# Nanobody substitutions against a DUF4286 protein

The target is a DUF4286 domain-containing protein from Dysgonomonas.

Target sequence: MIIFNTTFHVEDEVCNDYIRFIKDVYIIKATSSGFLHEPRFARIHAQHEESGTSYSLQFKVKNVDTLNHWYAIEGEALQKELTSLFGNKALGFVTLLEEISL

Starting nanobody, numbered sequentially along the chain: DVQLVESGGGLVQPGGSLRLSCAASGFTDSTRTMGWFRQAPGKEREFIGAINVGGRLTFYAVSVKGRFTISRDNSKNTLYLQMNSLRPEDTAVYYCAAGTNPFAFKAEDYDYWGQGTLVTVSS

Backbone model:
């Protein structure tokens, strides 16, 4: 199982609109096909709060091949929608995590 | 026929910076990701980082996070690697690559490769 994590750095002026979009649109669309599941959305606690806030948006996905399939059929369009709303005020970078059994 | 040509390699002192370029041509609609790899003598190719073709999402190896930045100029079909705070262990041949998977971290996931450009970090 892979954890698809995107860390977004979000400027203060768009934080409320960003959070609303993630909760009301992004998560719903991203999980609609069933490839991505178990969404987690959190604010990153930081000691340096001078320029914006960072957020973690995570989904579980079976493997990297499934993630790539989902991105090709749906995820790219969803990412473009986010970019059209927020531009450079909500920049994301991706980290893929391999889940280790406990 | 996808062609990738790296340039900008050379000798640099520790702590220095260098910017590599990868001129690309012949891309198709299926080309989704461009990335950088490096290979030190006697080692396998190591993933550095990549960018989706739209220039929106980047991903990096832990070893270079915060020091290296990948960017792309779509108008020139050029991929860049900005390397800062260079260390002797960054010495390697650097390769540009392109593939059809949006998220690709292994060399076997990339279909097209440049010939490489040598970066030497030494005092």
């Amino acid at each position: 199982m892979i954890i698809f994590n995107t860390t977004f750095h979000v400027e203060d002026e768009v934080c409320n609109d960003y959070i609303r979009f993630i909760k009301d649109v992004y998560i719903i669309k991203a999980t609609s096909s069933g490839f991505l599941h178990e969404p987690r959305f959190a604010r990153i606690h930081a000691q340096h709060e001078e320029s914006g806030t960072s957020y973690s948006l995570q989904f579980k996905v079976k493997n990297v091949d499934t993630l790539n399939h989902w991105y090709a059929i749906e995820g790219e369009a969803l990412q473009k929608e986010l970019t059209s709303l927020f531009g450079n005020k909500a920049l994301g970078f991706v980290t893929l995590l391999e889940e280790i059994s406990l | 026929d996808v062609q990738l040509v790296e340039s900008g390699g050379g000798l640099v002192q520790p702590g220095g910076s260098l910017r590599l370029s990868c001129a690309a041509s012949g891309f198709t609609d299926s080309t989704r990701t461009m990335g950088w790899f490096r290979q030190a003598p006697g080692k396998e190719r190591e993933f550095i980082g990549a960018i989706n073709v739209g220039g929106r999402l980047t991903f990096y190896a832990v070893s270079v996070k915060g020091r290296f930045t990948i960017s792309r100029d779509n108008s020139k079909n050029t991929l860049y690697l900005q390397m800062n705070s260079l260390r002797p262990e960054d010495t390697a041949v650097y390769y540009c690559a392109a593939g059809t998977n949006p998220f690709a971290f292994k060399a076997e996931d990339y279909d097209y490769w440049g010939q490489g450009t040598l970066v030497t970090v030494s005092s």

All structures and binding effects here are computed, and only experiments could confirm them.

## The middle of CDR2

Problem: With the starting nanobody as the reference, what does L to S at position 57, in CDR2, do?

Solution: Predicted binding is much weaker. The binder's L57 rests against the target's Y71, Q79, G92 and V94, spanning helix and strand, while the mutant has no reliable bound pose. Serine is short and polar, and probably cannot fill the space that leucine occupies.

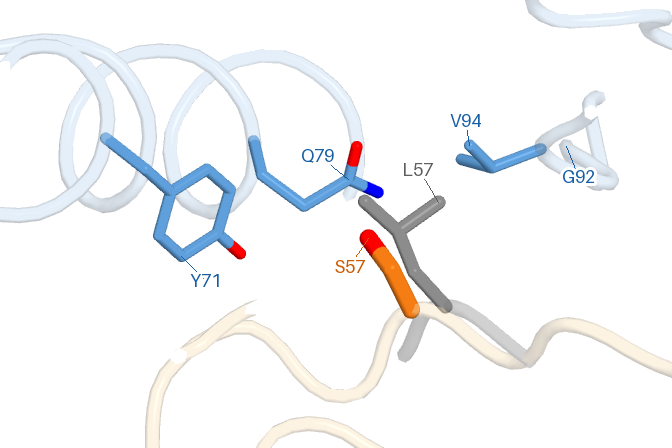
L to S at position 57 near target Y71, Q79, G92 and V94, with the old side chain gray, the new one orange and target residues blue. Only one of the repeated predictions is pictured each time, with dashes for its possible hydrogen bonds; the text follows the consensus of the predictions, so the two can differ.

Problem: One residue earlier in CDR2, what follows from R to Y at position 56?

Solution: This is predicted to destabilize the complex greatly. In the reference, R56 lies against the target's helical T83. The mutant cannot be placed with confidence, so we can only infer that a rigid aromatic ring suits this spot less well than a flexible, charged chain.

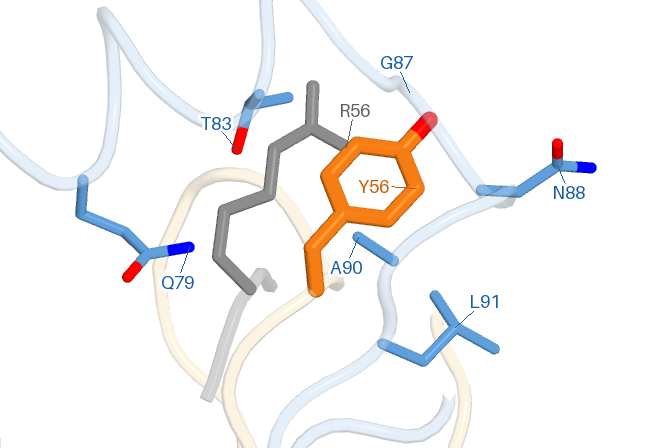
R to Y at position 56, with target Q79, T83 and N88.

## CDR3 and CDR2 along the helical surface

Problem: Turning to CDR3, how does N to L at position 101 fare?

Solution: Predicted binding is stronger, and this mutant becomes the reference. The binder's N101 sits against the target's N68, whereas L101 only grazes it. Leucine replaces a polar amide with a hydrocarbon of similar size, but the contacts do not explain the gain.

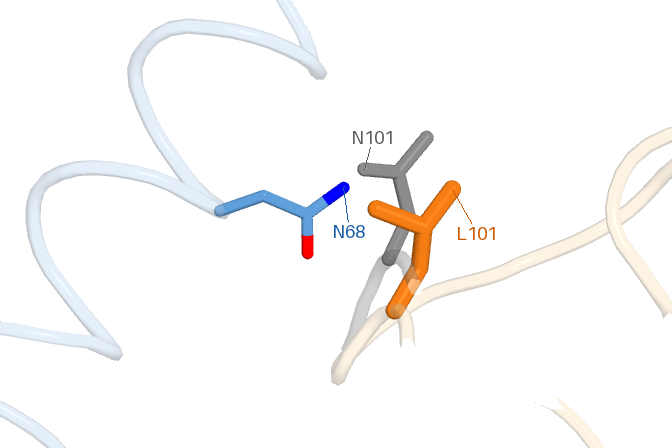
N to L at position 101, beside target N68.

Problem: What if R to G at position 56 in CDR2 comes together with F to L at position 103 in CDR3?

Solution: The pair is predicted to destabilize the complex. In the current reference, R56 hydrogen-bonds to the target's N88, while glycine makes no lasting contact. The binder's L103 keeps the contacts with target L67 and Y71 and the backbone hydrogen bond to N68, but loses F4 and V94. Either substitution could be responsible.

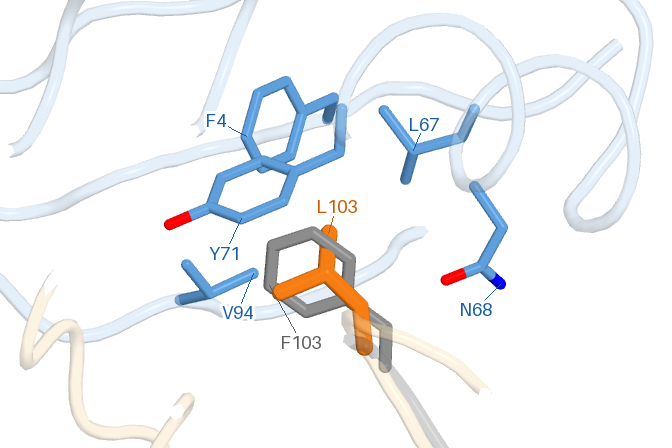
F to L at position 103, among target F4, L67, N68, Y71 and V94.

Problem: Within CDR2, what do you expect from R to N at position 56 with L to A at position 57?

Solution: Predicted binding is far weaker, and no dependable pose emerges. The reference uses R56 to reach target N88, and L57 to cover target Q79, G92 and V94. Both replacements are shorter. The earlier serine mutant makes lost bulk at 57 a plausible cause, though this pair cannot separate the effects.

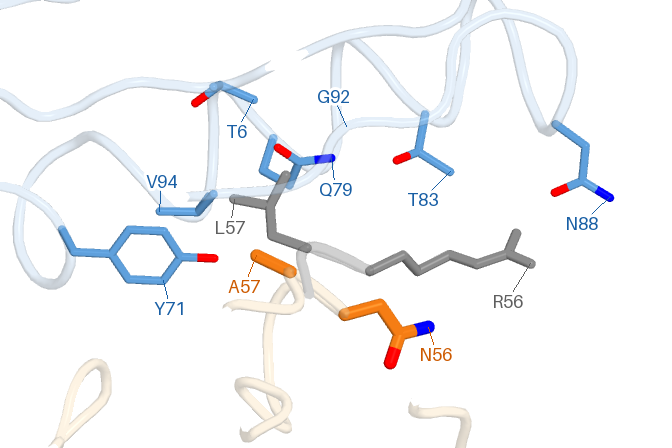
L to A at position 57 and R to N at position 56, with target Q79, N88, G92 and V94.

Problem: What does F to L at position 103 do by itself?

Solution: It is predicted to destabilize the complex severely. The binder's F103 nestles among target F4, L67, Y71 and V94, a hydrophobic pocket that leucine probably fills less fully. This mutant has no trustworthy pose, and the contacts do not explain why the loss is milder when glycine occupies position 56.

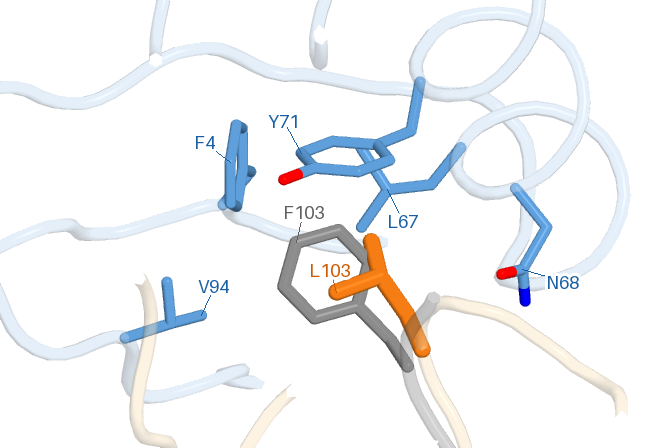
F to L at position 103, with target F4, L67, N68, Y71 and V94.

Problem: Next door in CDR3, what comes of P to Q at position 102?

Solution: Predicted binding is much weaker. The binder's P102 presses against target N68 and Y71, and the mutant cannot be positioned reliably. Proline offers both a compact nonpolar ring and a constrained backbone, so flexible glutamine may cost the loop its shape as well as its fit.

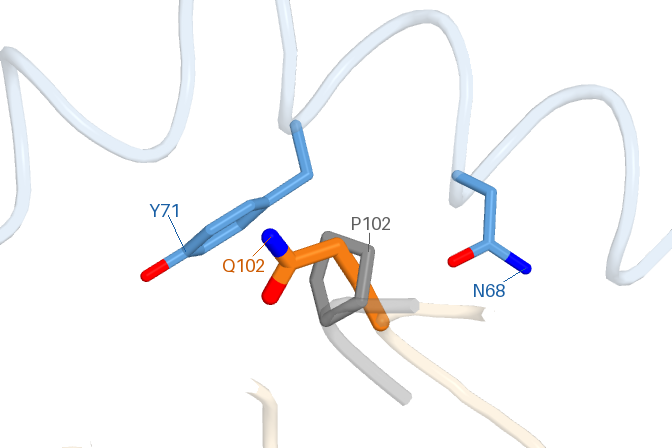
P to Q at position 102, beside target N68 and Y71.

Problem: Back in CDR2, how does the complex respond to N to Y at position 52?

Solution: The substitution is predicted to destabilize it. The binder's N52 both touches and hydrogen-bonds to target Y71, whereas Y52 hardly reaches that residue. Tyrosine can form hydrogen bonds too, but its hydroxyl lies much farther from the backbone, probably out of position here.

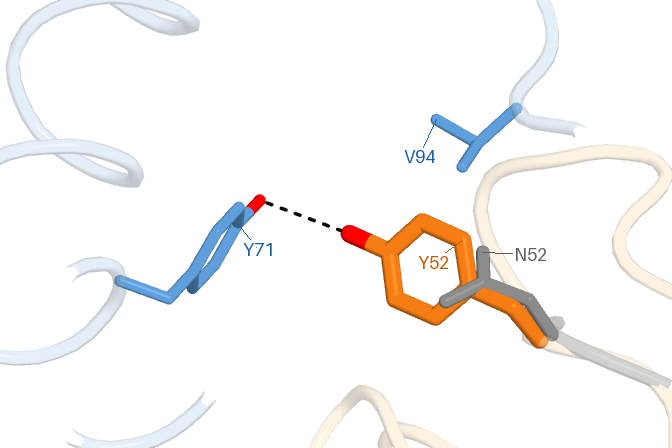
N to Y at position 52 near target Y71 and V94, with the old binder overlaid on the new pose.

## The strand around V94 and the adjoining pocket

Problem: Suppose T to W at position 58 in CDR2 accompanies F to T at position 103 in CDR3. What happens?

Solution: Predicted binding is far weaker, with no convincing pose. In the reference, T58 forms a backbone-to-backbone hydrogen bond with target V94, and F103 occupies the hydrophobic pocket. Small, polar threonine may leave that pocket underfilled, and bulky tryptophan may disturb the backbone pairing, but neither can be blamed alone.

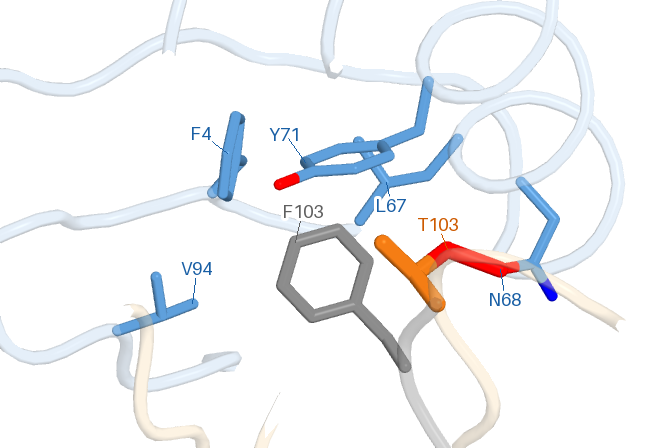
F to T at position 103, among target F4, L67, N68, Y71 and V94.

Problem: And what of T to P at position 58, with no other change?

Solution: It is predicted to stabilize the complex, and joins L101 in the reference. The binder's P58 keeps the backbone bond to target V94 and adds contact with target F93. Proline has no amide hydrogen, but its carbonyl can still accept a bond, and its ring may steady the backbone while meeting the aromatic side chain. Elsewhere, binder Y60 gains a backbone bond to target V94, and binder R56 loses its bond to target N88.

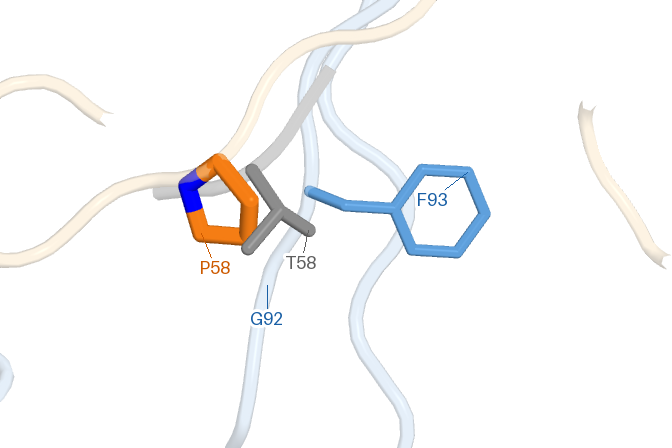
T to P at position 58, beside target G92 and F93.

Problem: On this reference, what is the effect of F to K at position 103?

Solution: Predicted binding is much weaker. Phenylalanine contacts target F4, L67, Y71 and V94, while the lysine mutant yields no reliable arrangement. Burying a charge among these uncharged side chains would mean shedding water without gaining a salt bridge, a likely reason for the loss.

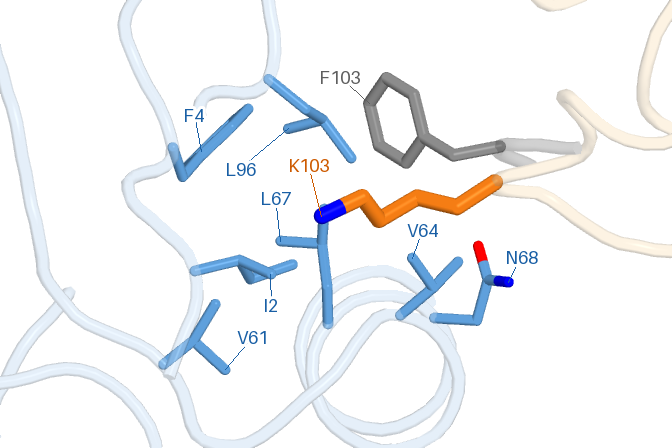
F to K at position 103 near target F4, V64, L67 and L96, with the mutant overlaid on the reference pose.

Problem: How does L to H at position 57, in CDR2, compare with the reference?

Solution: It is predicted to destabilize the complex greatly. Yet H57 retains leucine's contacts with target Q79, G92 and V94, adds F8 and hydrogen-bonds to Q79. Binder F103 also gains contact with target N68, while binder Y60 loses its backbone bond to target V94. Burying a polar ring may cost more than the added contacts repay.

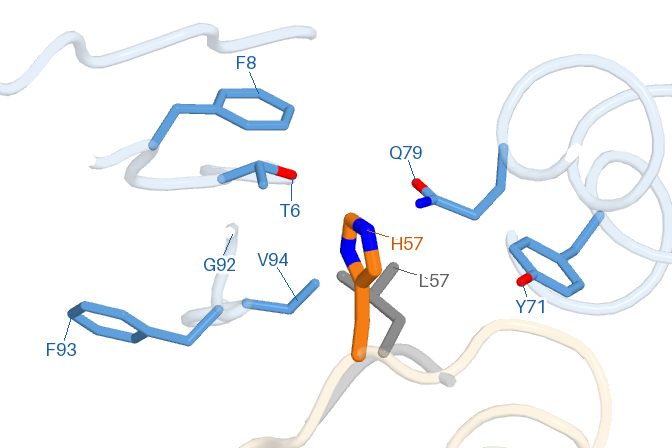
L to H at position 57, with target F8, Q79, G92 and V94.

Problem: With P58 now in the binder, what does F to L at position 103 do?

Solution: Predicted binding is weaker. The binder's L103 holds on to target L67 and Y71 and keeps its backbone bond to N68, but no longer reaches the strand residues F4 and V94. Binder L57 picks up contact with target Y71. The larger phenyl ring appears better able to bridge the helix and strand walls of the pocket.

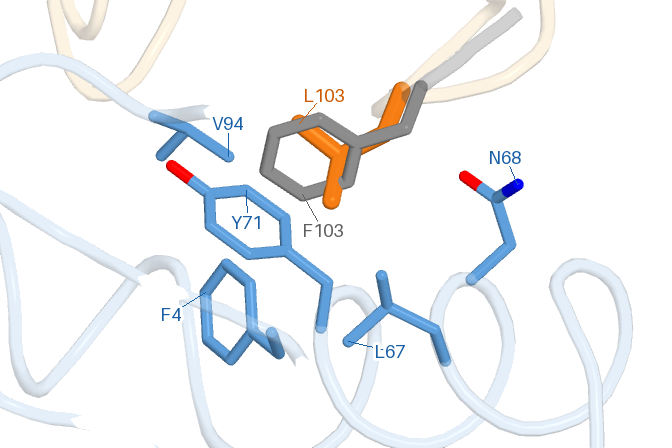
F to L at position 103, shown with target F4, L67, N68, Y71 and V94.

Problem: What would you predict for F to P at position 59, in CDR2?

Solution: This is predicted to destabilize the complex severely. The binder's F59 covers target V94, whereas P59 only brushes target F93. Binder P58 loses its backbone bond to V94, and binder N52 loses both its contact and its hydrogen bond with target Y71, although binder F103 gains contact with target N68. Consecutive prolines may distort CDR2, adding to the cost of removing the aromatic ring.

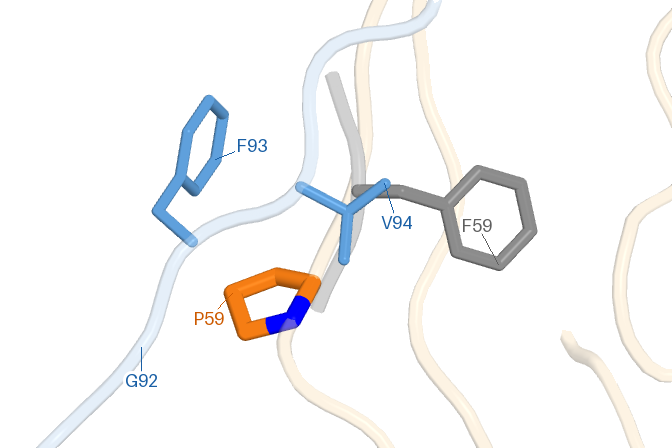
F to P at position 59, beside target G92, F93 and V94.

## Loop contacts around A72, E76 and F93

Problem: What results from G to S at position 55 in CDR2 together with F to Y at position 105 in CDR3?

Solution: Predicted binding is stronger, and both substitutions enter the reference. The binder's G55 only skims target Y71, E76 and Q79, while S55 settles against Y71 and Q79 and hydrogen-bonds to Y71. Binder Y105 keeps phenylalanine's contact with target L96 but loses V64.

Elsewhere, binder R32 and P102 gain contact with target A72, and the backbone of binder G54 bonds to target E76. Binder N52 gives up its bond to target Y71, and binder Y60 loses its contact with target F93 and its backbone bond to V94. Serine seems to take over as the polar partner of Y71, but neither substitution is tested alone, so the gain belongs to the pair.

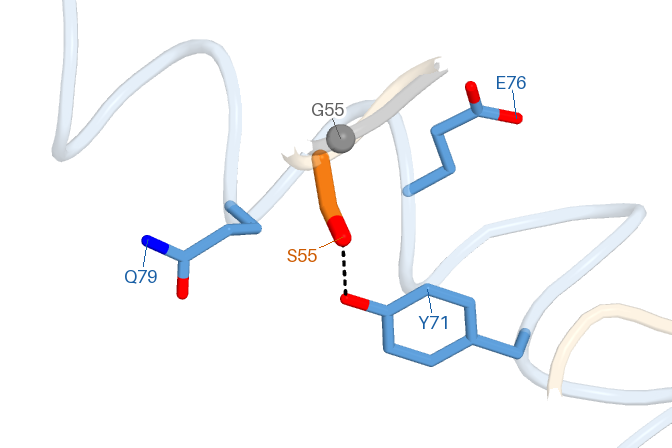
G to S at position 55, with target Y71, E76 and Q79.

Problem: Over in CDR1, how does R to M at position 32 fare?

Solution: Predicted binding is weaker. The binder's R32 lies against target A72, while M32 makes only a glancing contact with target E76, and binder P102 loses A72 as well. Arginine's length and positive charge may suit a helical surface that carries the acidic E76, though no salt bridge is seen.

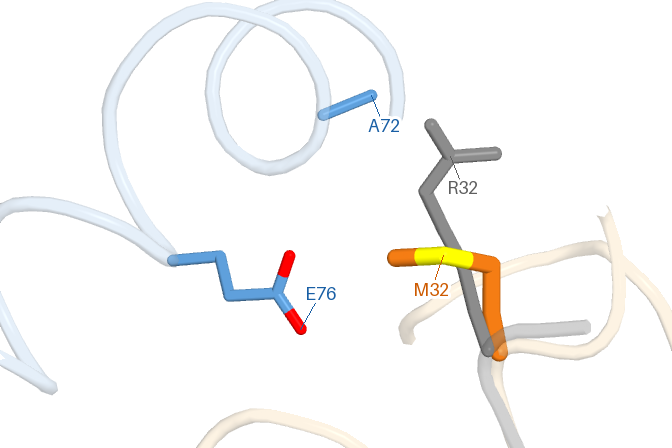
R to M at position 32, near target A72 and E76.

Problem: In CDR2, what follows from P to L at position 58?

Solution: It is predicted to destabilize the complex greatly. The binder's L58 preserves the backbone bond to target V94 but loses F93. Binder R32 leaves target A72, binder N52 leaves target Y71, and binder G54 loses its bond to target E76, while binder L57 gains contact with Y71. Such scattered changes suggest that proline helps set the loop's shape, which hydrophobicity alone cannot do.

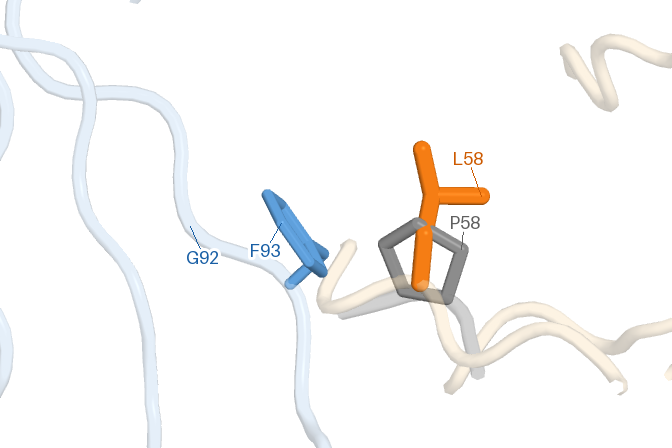
P to L at position 58, beside target G92 and F93.

## The whole interface

The best design of the series carries G to S at position 55, T to P at position 58, N to L at position 101 and F to Y at position 105. Its predicted binding is much stronger than that of the start, and its interface is modelled with moderate confidence.

Final sequence: DVQLVESGGGLVQPGGSLRLSCAASGFTDSTRTMGWFRQAPGKEREFIGAINVGSRLPFYAVSVKGRFTISRDNSKNTLYLQMNSLRPEDTAVYYCAAGTLPFAYKAEDYDYWGQGTLVTVSS

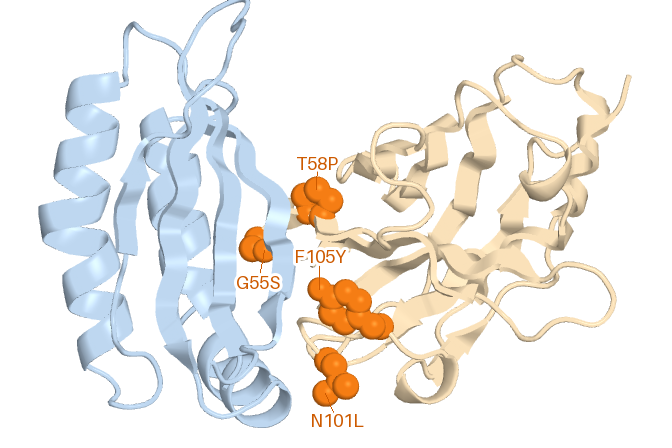
The final complex, with the target pale blue, the binder pale orange and side chains that differ from the start as orange spheres.

What, then, does this target want from a binder? The predictions favor hydrophobic side chains that bridge its helices and strands: phenylalanine at binder position 103, among target F4, L67, Y71 and V94, and leucine at 57, against target Q79, G92 and V94. They favor proline beside each, at 102 against the helix and at 58 against target F93, along with a backbone hydrogen bond to target V94 and phenylalanine at 59 to cover that residue.

Around this core, they favor compact polar side chains near target Y71, with asparagine at 52 and serine at 55, the latter supported only in combination with tyrosine at 105 against target L96. Arginine is preferred to methionine at 32, and leucine to asparagine at 101, though L101 makes little contact.

The predictions argue against smaller or charged residues at 103, small or polar ones at 57, tyrosine at 52 or 56, proline at 59, and giving up the prolines at 58 and 102.